# Mutating a minibinder against a DUF6292 family protein

The site on this DUF6292 family protein from Amycolatopsis posed a problem of mixed chemistry. Its loops carried aromatic rings alongside acidic and basic side chains, while the adjoining strands offered aliphatic surface. A 78-residue minibinder had to cover the nonpolar groups and accommodate the charges around them. All structures and binding effects described here came from prediction rather than measurement.

Target sequence: MASSPFDAAAARGLRRYVRLVTAAVGPAVDTAAVHWDHPATACLVLTGRLRWFPGRDVALTWDGKHGWAMVLVTPATGALVALRYQGTDVLPVPQDVAAFSAGLFRDEFPGLPDPPPGRRAAHAREVARRLAAYAVPGRGRHLTGRGAAAPVHLYGVITSRRDPA

Starting binder sequence: MKITQKQIKERMKLALKLAKRFRKNNPDGKLTSEEKEIAREAYISIMKALKSLGPKDFPYYEELRKEAEKLYDEIFGD

Co-folded model of the target and the binder:
């Protein structure tokens, strides 16, 4: 499969976007994986289990057609069974993914029960363009200093009021 | 903390949705062995939650129990 500079920027963008989502979800993420080819996907394996499925590991998965989903992991087959989808936008802000995850762990049923409606080919190019906007510039990463700050306020979203038990 | 009646109903709705989706995605319209195991786990979790409500929820307990029996038949009644 041929690669282009646009595809390379989208691939870097996906890795950065997933890093931002991982930070927003926080210590609940055990491992994160990003695969750009065949098709582009991401998987955040989580440390906790849902009260409803205490015997199964869960993950947050992403693809450009369905966006984020909470899934059951089936270790024998590697199959992923989606329980809920975060929403209709495949690239929600990282804080919205974190809120979706947290709600499911509180046995609240956020998101959608069914995958979003079918997607067209033009959707795939639009998703890639949006991902490229997340890409870190050029060859060097600007880890500190006066470089552009990340536009997403990941840590501020995870603070919420304590609910009465 | 203690699960609510509303949360049990939401679990029942999701379990039914999963079973319907599994059947729709399978060529024969039936649950595979692994899908049956997942559905069974969901059902067991619902029944455990029902037991935790206790008799002081008596009118709602009977309604939920009838719903759970109907759910079992809809999931496994091939």
């Amino acid at each position: 499969m041929a690669s282009s500079p646009f595809d390379a920027a989208a691939a870097r963008g996906l890795r950065r976007y997933v890093r931002l989502v991982t930070a927003a979800v926080g210590p609940a993420v055990d491992t994160a994986a990003v695969h750009w080819d065949h098709p582009a996907t991401a998987c955040l394996v989580l440390t906790g289990r849902l009260r409803w499925f205490p015997g199964r590991d869960v993950a947050l998965t992403w693809d450009g057609k369905h966006g984020w989903a909470m899934v059951l992991v089936t270790p024998a087959t590697g199959a992923l069974v989606a329980l809920r989808y975060q929403g209709t936008d495949v690239l929600p802000v990282p804080q919205d993914v974190a809120a979706f995850s947290a709600g499911l762990f509180r046995d609240e049923f956020p998101g959608l029960p069914d995958p979003p409606p079918g997607r067209r080919a033009a959707h795939a190019r639009e998703v890639a363009r949006r991902l490229a906007a997340y890409a870190v510039p050029g060859r060097g990463r600007h880890l500190t200093g006066r470089g552009a700050a990340a536009p997403v306020h990941l840590y501020g979203v995870i603070t919420s009021r304590r609910d009465p038990a | 903390m203690k699960i609510t009646q509303k949360q049990i109903k939401e679990r029942m709705k999701l379990a039914l949705k999963l079973a319907k989706r599994f059947r729709k995605n399978n060529p024969d319209g039936k649950l595979t062995s692994e899908e049956k195991e997942i559905a069974r786990e969901a059902y067991i979790s619902i029944m455990k939650a029902l037991k935790s409500l206790g008799p002081k929820d008596f009118p709602y307990y009977e309604e939920l129990r009838k719903e759970a029996e109907k759910l079992y038949d809809e999931i496994f009644g091939d």

In the starting model, binder helix 1 ran past target Asp107, Phe109 and Trp52 toward the strand bearing Val81 and Leu83. Helix 2 lay against target Trp52, Phe53 and Arg56. Every mutation was made in the binder, and each variant was compared with the parent sequence, meaning the best design at that point.

1. Valine was put in place of Ala42, a helix 2 residue that rested against target Trp52 and Phe53. The substitution was predicted to be about neutral for affinity and was not kept. Val42 touched Phe53 but no longer Trp52, so its two extra methyl groups apparently added no useful packing.

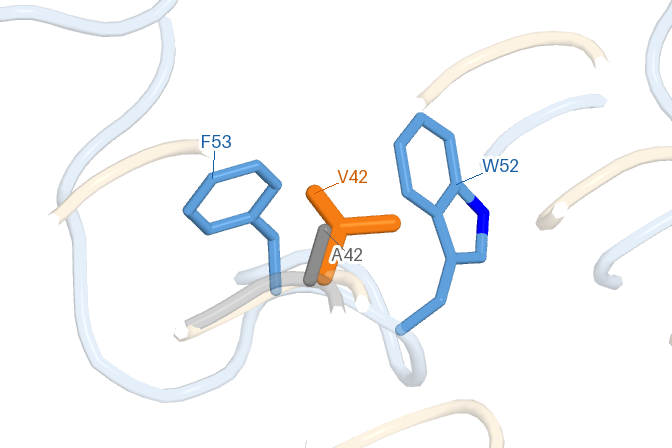
Valine in place of Ala42 near target Trp52 and Phe53, with the old side chain in gray, the new one in orange and target residues in blue. In every panel, a dashed line is a polar contact in that particular model; a bond that most other predictions lack is treated as absent in the text.

2. This variant had phenylalanine in place of Leu18, which met target Leu83 from helix 1. Predicted binding strength was lower than for the parent sequence, and leucine stayed. Phe18 reached target Phe53 as well as Leu83, so the contacts alone did not explain the loss. The rigid ring may have fitted less comfortably than leucine.

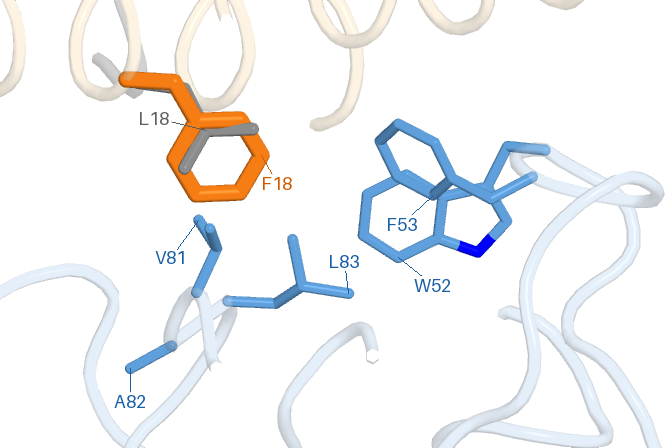
Phenylalanine in place of Leu18, with target Trp52, Phe53, Val81, Ala82 and Leu83.

3. Alanine went in place of Gln7, a helix 1 residue that lay against target Asp107 and hydrogen-bonded to its backbone. The mutation seemed to leave computed affinity higher, and the variant became the parent sequence. Ala7 only grazed target Asp107 and Phe109. Fitting glutamine against this loop may have cost more than its hydrogen bond returned, and alanine also favors a helical backbone.

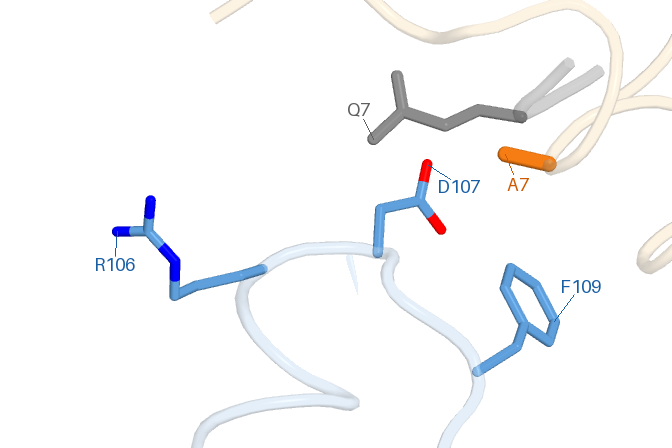
Alanine in place of Gln7, with target Arg106, Asp107 and Phe109.

4. Leucine in place of Glu10 was combined with alanine in place of Glu34. In the parent, Glu10 on helix 1 formed a salt bridge with target Arg84 and touched Phe109, while Glu34 on helix 2 paired with target Arg56 and touched Thr74. Against the parent sequence, modelled binding was weaker, and both mutations were dropped. Leu10 retained the Phe109 contact, but Ala34 had no lasting partner, and binder Lys17 lost its salt bridge to target Asp114. New contacts from binder Ala15, Arg21 and Ile38 apparently did not offset three lost ion pairs, although neither mutation could be blamed individually.

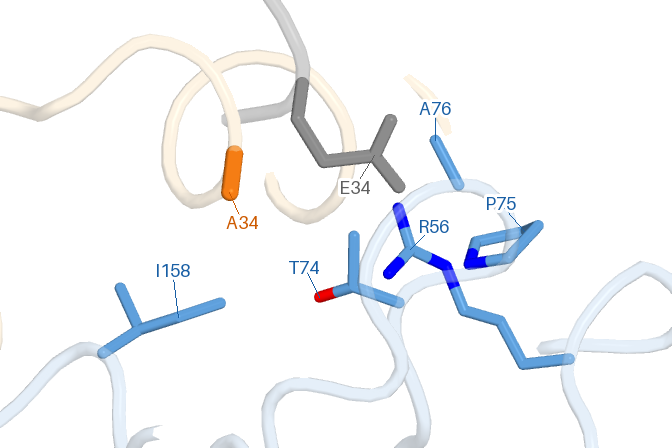
Alanine in place of Glu34, with target Arg56, Thr74, Pro75, Ala76 and Ile158.

5. Arginine was tried in place of Lys17, which extended from helix 1 to target Pro113 and Asp114 and formed a salt bridge with the latter. The substitution was essentially neutral for predicted affinity, so lysine remained. Arg17 still touched Pro113 but gave up the salt bridge and approached the like charge of target Arg84. Binder Ser45 also lost its hydrogen bond to the target Trp52 backbone. The contacts did not reveal why these changes cost so little.

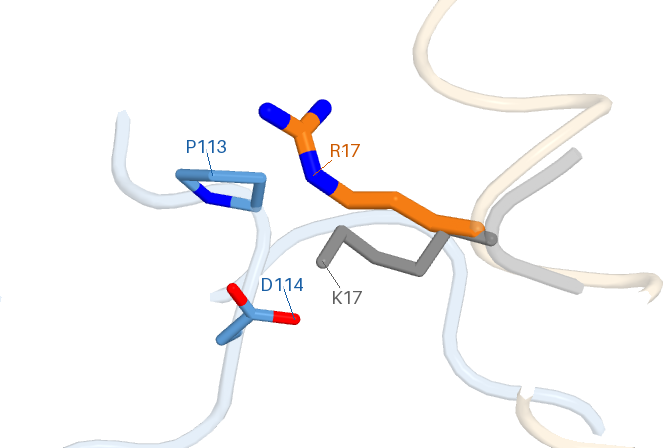
Arginine in place of Lys17, with target Pro113 and Asp114.

6. Leucine was put in place of Ala7, which had only brushed target Asp107 and Phe109. Computed binding strength fell below that of the parent sequence, and alanine was retained. Leu7 settled against Phe109, while binder Glu10 lost its salt bridge to target Arg84. Together with the glutamine result, this suggested that a small side chain suited position 7 better than one making more contact.

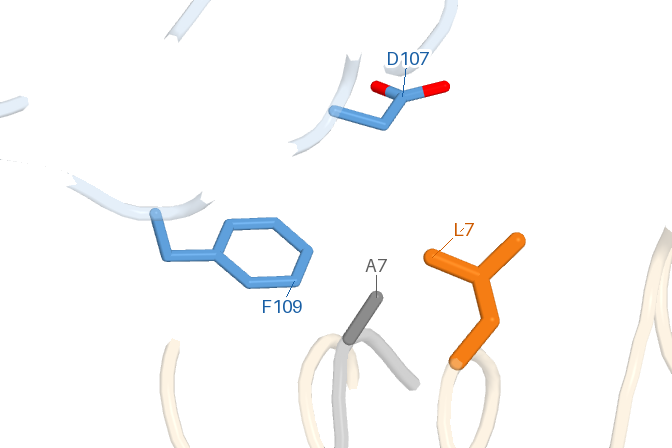
Leucine in place of Ala7, with target Asp107 and Phe109.

7. This variant carried proline in place of Ile3, in the N-terminal loop, and aspartate in place of Glu37, on helix 2. The old residues had made marginal contact with target Asp107 and Arg56, respectively. The pair appeared to leave predicted affinity higher, and both were carried forward. The new contacts were just as marginal, and the salt bridge from binder Glu10 to target Arg84 was lost, so the interface offered no clear explanation. Proline may have stiffened the loop, but its effect could not be separated from that of aspartate.

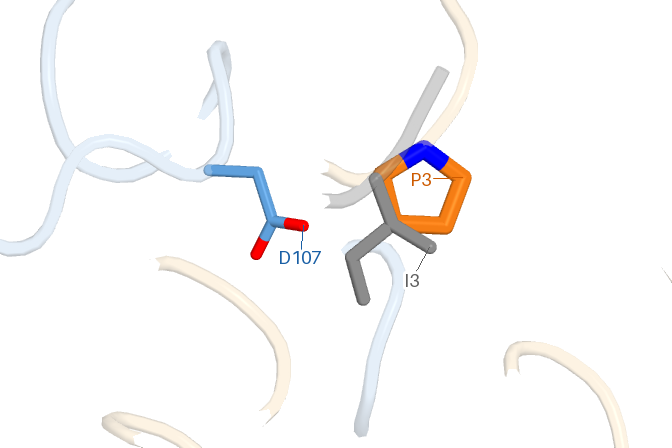
Proline in place of Ile3, with target Asp107.

8. Valine in place of Ala42 was tested on the updated parent, where the alanine touched only target Phe53. Relative to this parent sequence, predicted binding was weaker, and the variant was set aside. Val42 kept the Phe53 contact and binder Glu10 regained target Arg84, but binder Leu18 came away from target Leu83. The branched side chain may have disturbed neighboring packing, at a cost that depended on the surrounding sequence.

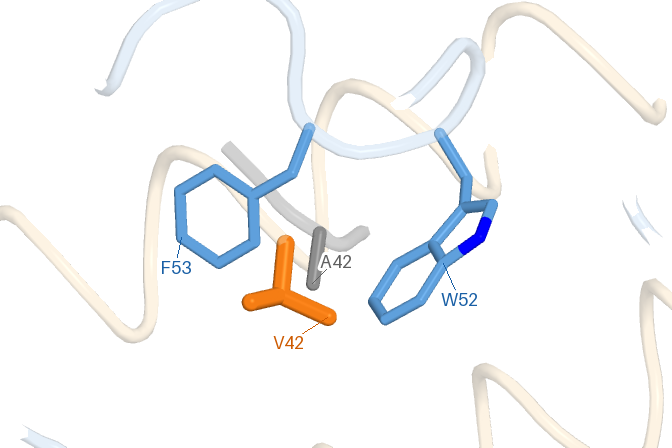
Valine in place of Ala42, with target Trp52 and Phe53.

9. Lysine in place of Leu14 came together with tyrosine in place of Glu34. Leu14 had nestled from helix 1 against target Trp52, Leu83 and Arg84, and Glu34 had paired with target Arg56. The substitutions greatly reduced predicted affinity and were discarded. The variant could not be placed reliably on the target, so its contacts were unknown. Forcing a charge into a largely nonpolar patch was a plausible cause, though removing the acid at position 34 could also have contributed.

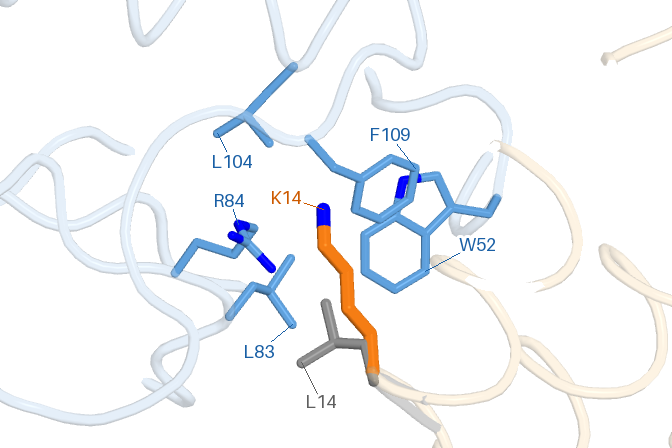
Lysine in place of Leu14, with the variant overlaid on the earlier design's pose beside target Trp52, Leu83, Arg84, Leu104 and Phe109.

10. Arginine went in place of Lys6, a helix 1 residue without a consistent target partner. Modelled binding strength seemed level with the parent sequence, which stayed unchanged. Arg6 formed a hydrogen bond to the backbone of target Glu108. Competition from water at the edge of the interface probably left that bond worth little.

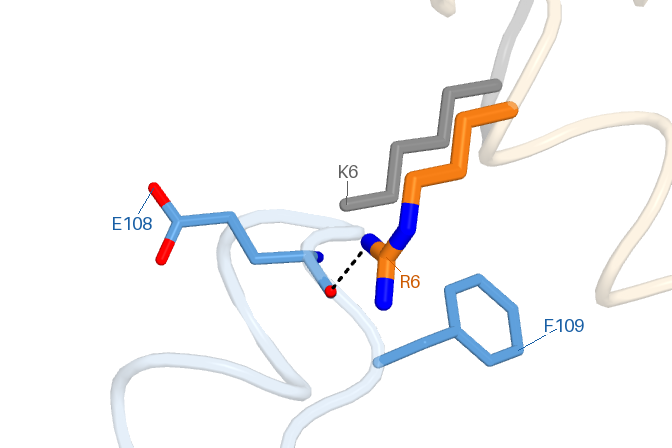
Arginine in place of Lys6, with target Glu108 and Phe109.

11. Glutamate was introduced in place of Ser45, which leaned on target Trp52 from helix 2. The mutation seemed to leave computed affinity where it was and was not adopted. Glu45 touched target Pro54 as well as Trp52 but formed no salt bridge. Any gain in packing may have been canceled by partly shielding an unpaired charge from water.

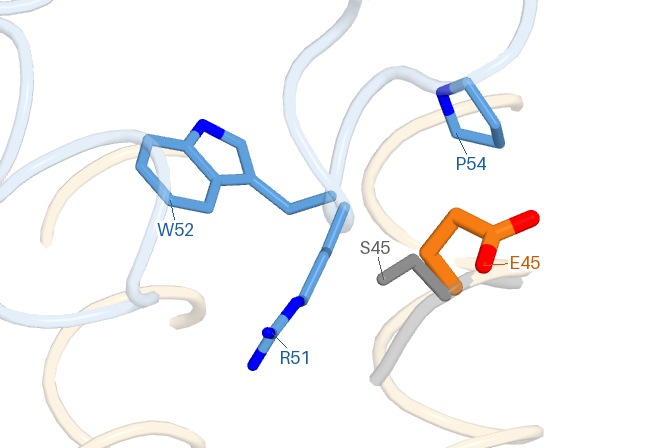
Glutamate in place of Ser45, with target Arg51, Trp52 and Pro54.

12. Proline was put in place of Glu10, which in this parent lay against target Phe109. Compared with the parent sequence, expected binding was weaker, so glutamate stayed. Pro10 still touched Phe109, which pointed to the backbone as the likely cause. Proline lacks the amide hydrogen needed for helical hydrogen bonding and could have strained helix 1.

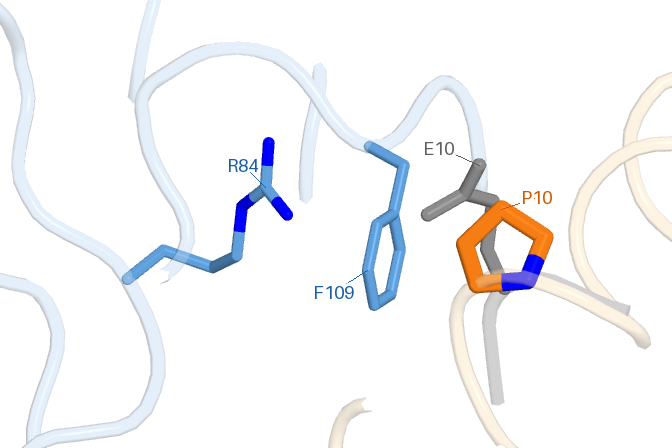
Proline in place of Glu10, with target Arg84 and Phe109.

13. This variant had tyrosine in place of Lys24, a helix 1 residue that made no persistent contact with the target. The substitution was computed to be roughly neutral for affinity and was not retained. Tyr24 found no stable partner either, suggesting that this position lay outside the working interface.

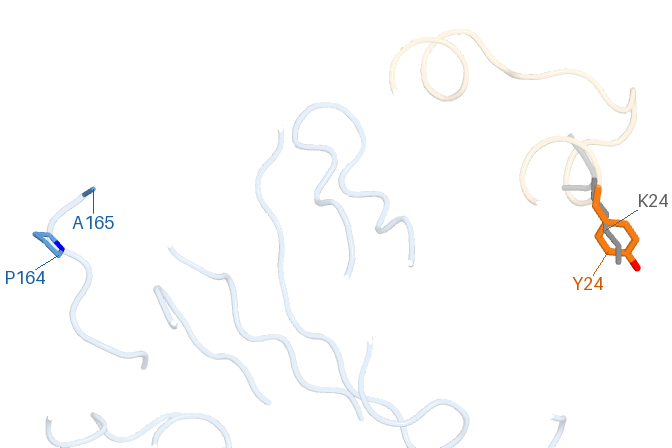
Tyrosine in place of Lys24, with target Pro164 and Ala165.

14. Glutamate went in place of Ala7, which by then rested against target Asp107. Predicted binding strength was far lower than for the parent sequence, and alanine was kept. Glu7 also lay against Asp107, and binder Arg11 now sat close to the like charge of target Arg51. Glutamate probably combined the size penalty suggested by glutamine and leucine with repulsion from an acidic stretch of loop.

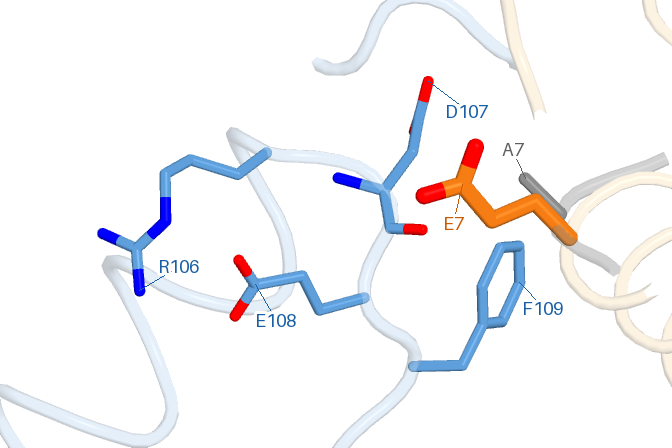
Glutamate in place of Ala7, with target Arg106, Asp107, Glu108 and Phe109.

15. Tryptophan was tried in place of Ala42, whose methyl group met target Phe53. The mutation appeared to leave modelled affinity much lower and was rejected. Trp42 reached target Leu83 in addition to Phe53, but its indole was probably too large for the helices to seat properly. A tight space would also account for valine having been neutral at best here.

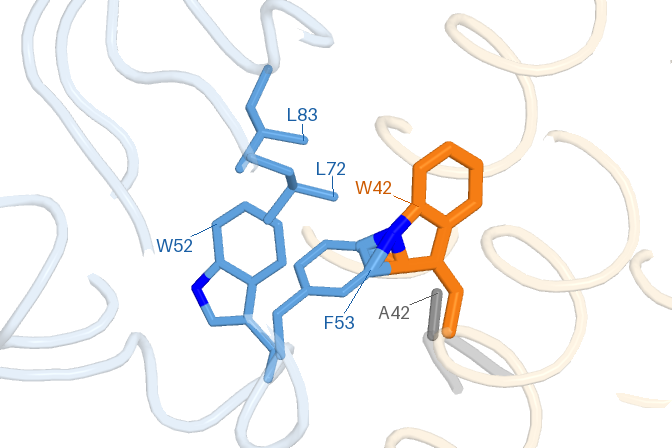
Tryptophan in place of Ala42, with target Trp52, Phe53, Leu72 and Leu83.

16. Alanine was put in place of Arg11, a helix 1 residue that lay across target Trp52 and Phe109 and formed a salt bridge with Asp107. Against the parent sequence, predicted binding was stronger, and this variant became the new parent. Ala11 kept only the Trp52 contact. Binder Pro3 gained target Arg51 and Trp52, and binder Leu18 gained target Phe53, whereas binder Leu14 and Glu41 lost their packing against target Trp52 and Arg56, respectively. Removing the long side chain may have let the binder settle more favorably around the aromatic loop, outweighing the lost salt bridge.

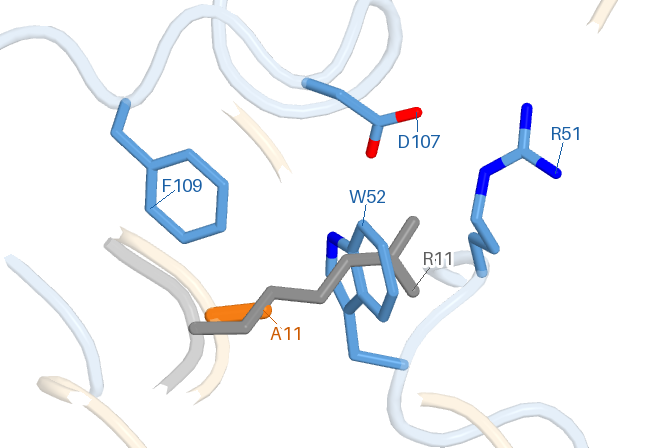
Alanine in place of Arg11, with target Arg51, Trp52, Asp107 and Phe109.

17. Arginine in place of Lys17 was tested on this parent, where lysine still touched target Pro113 and paired with Asp114. The substitution was about neutral for predicted affinity and was not kept. As before, Arg17 held on to Pro113, lost the salt bridge and came near target Arg84. The repeated result suggested that this ion pair contributed little overall.

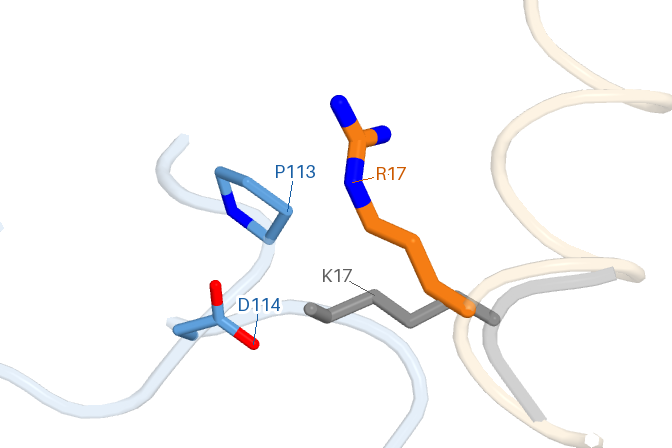
Arginine in place of Lys17, beside target Pro113 and Asp114.

The best design was variant 16, which was predicted to bind far more strongly than the starting design and had a confidently modelled interface. It carried proline in place of Ile3, alanine in place of both Gln7 and Arg11, and aspartate in place of Glu37.

Final binder sequence: MKPTQKAIKEAMKLALKLAKRFRKNNPDGKLTSEEKDIAREAYISIMKALKSLGPKDFPYYEELRKEAEKLYDEIFGD

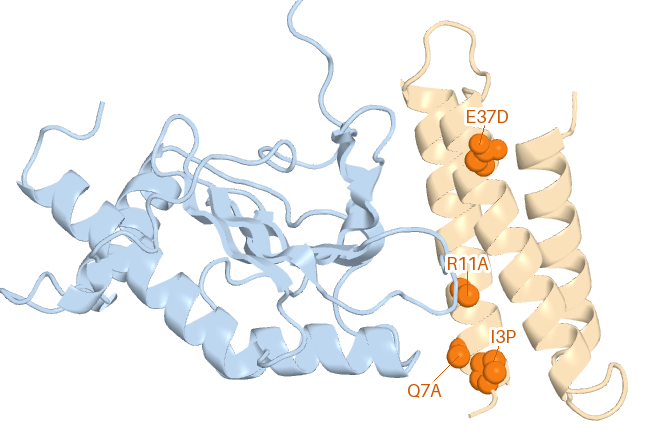
The whole final complex, with the target in pale blue, the binder in pale orange and side chains that differ from the start as orange spheres.

The predictions favored a close nonpolar fit around target Trp52, Phe53 and Leu83. Binder Leu14 and Leu18 covered Phe53 and Leu83, with Ile38 and Ala42 meeting Phe53 from helix 2. Binder Pro3, Ala11, Ser45, Ile46 and Ala49 surrounded Trp52, and binder Phe22 rested on target Val81. Among the polar contacts, binder Glu34 and Glu41 paired with target Arg56, and binder Arg21 hydrogen-bonded to the backbone of target Ala82. Many of these positions were never varied, so their importance was inferred from the model alone.

Among the side chains tested, the predictions favored alanine at binder positions 7, 11 and 42 and leucine at 18, while lysine and arginine served about equally at 17. Leucine at 14, glutamate at 34 and the pairing of Pro3 with Asp37 were supported only by double mutations. The models argued against added bulk at 18 or 42, proline at 10 within helix 1, an acid at 7 facing target Asp107 and, less certainly, a charge at 14. Overall, they favored small, helix-compatible side chains where the binder passed closest to the target's loops, even at the price of a hydrogen bond or salt bridge.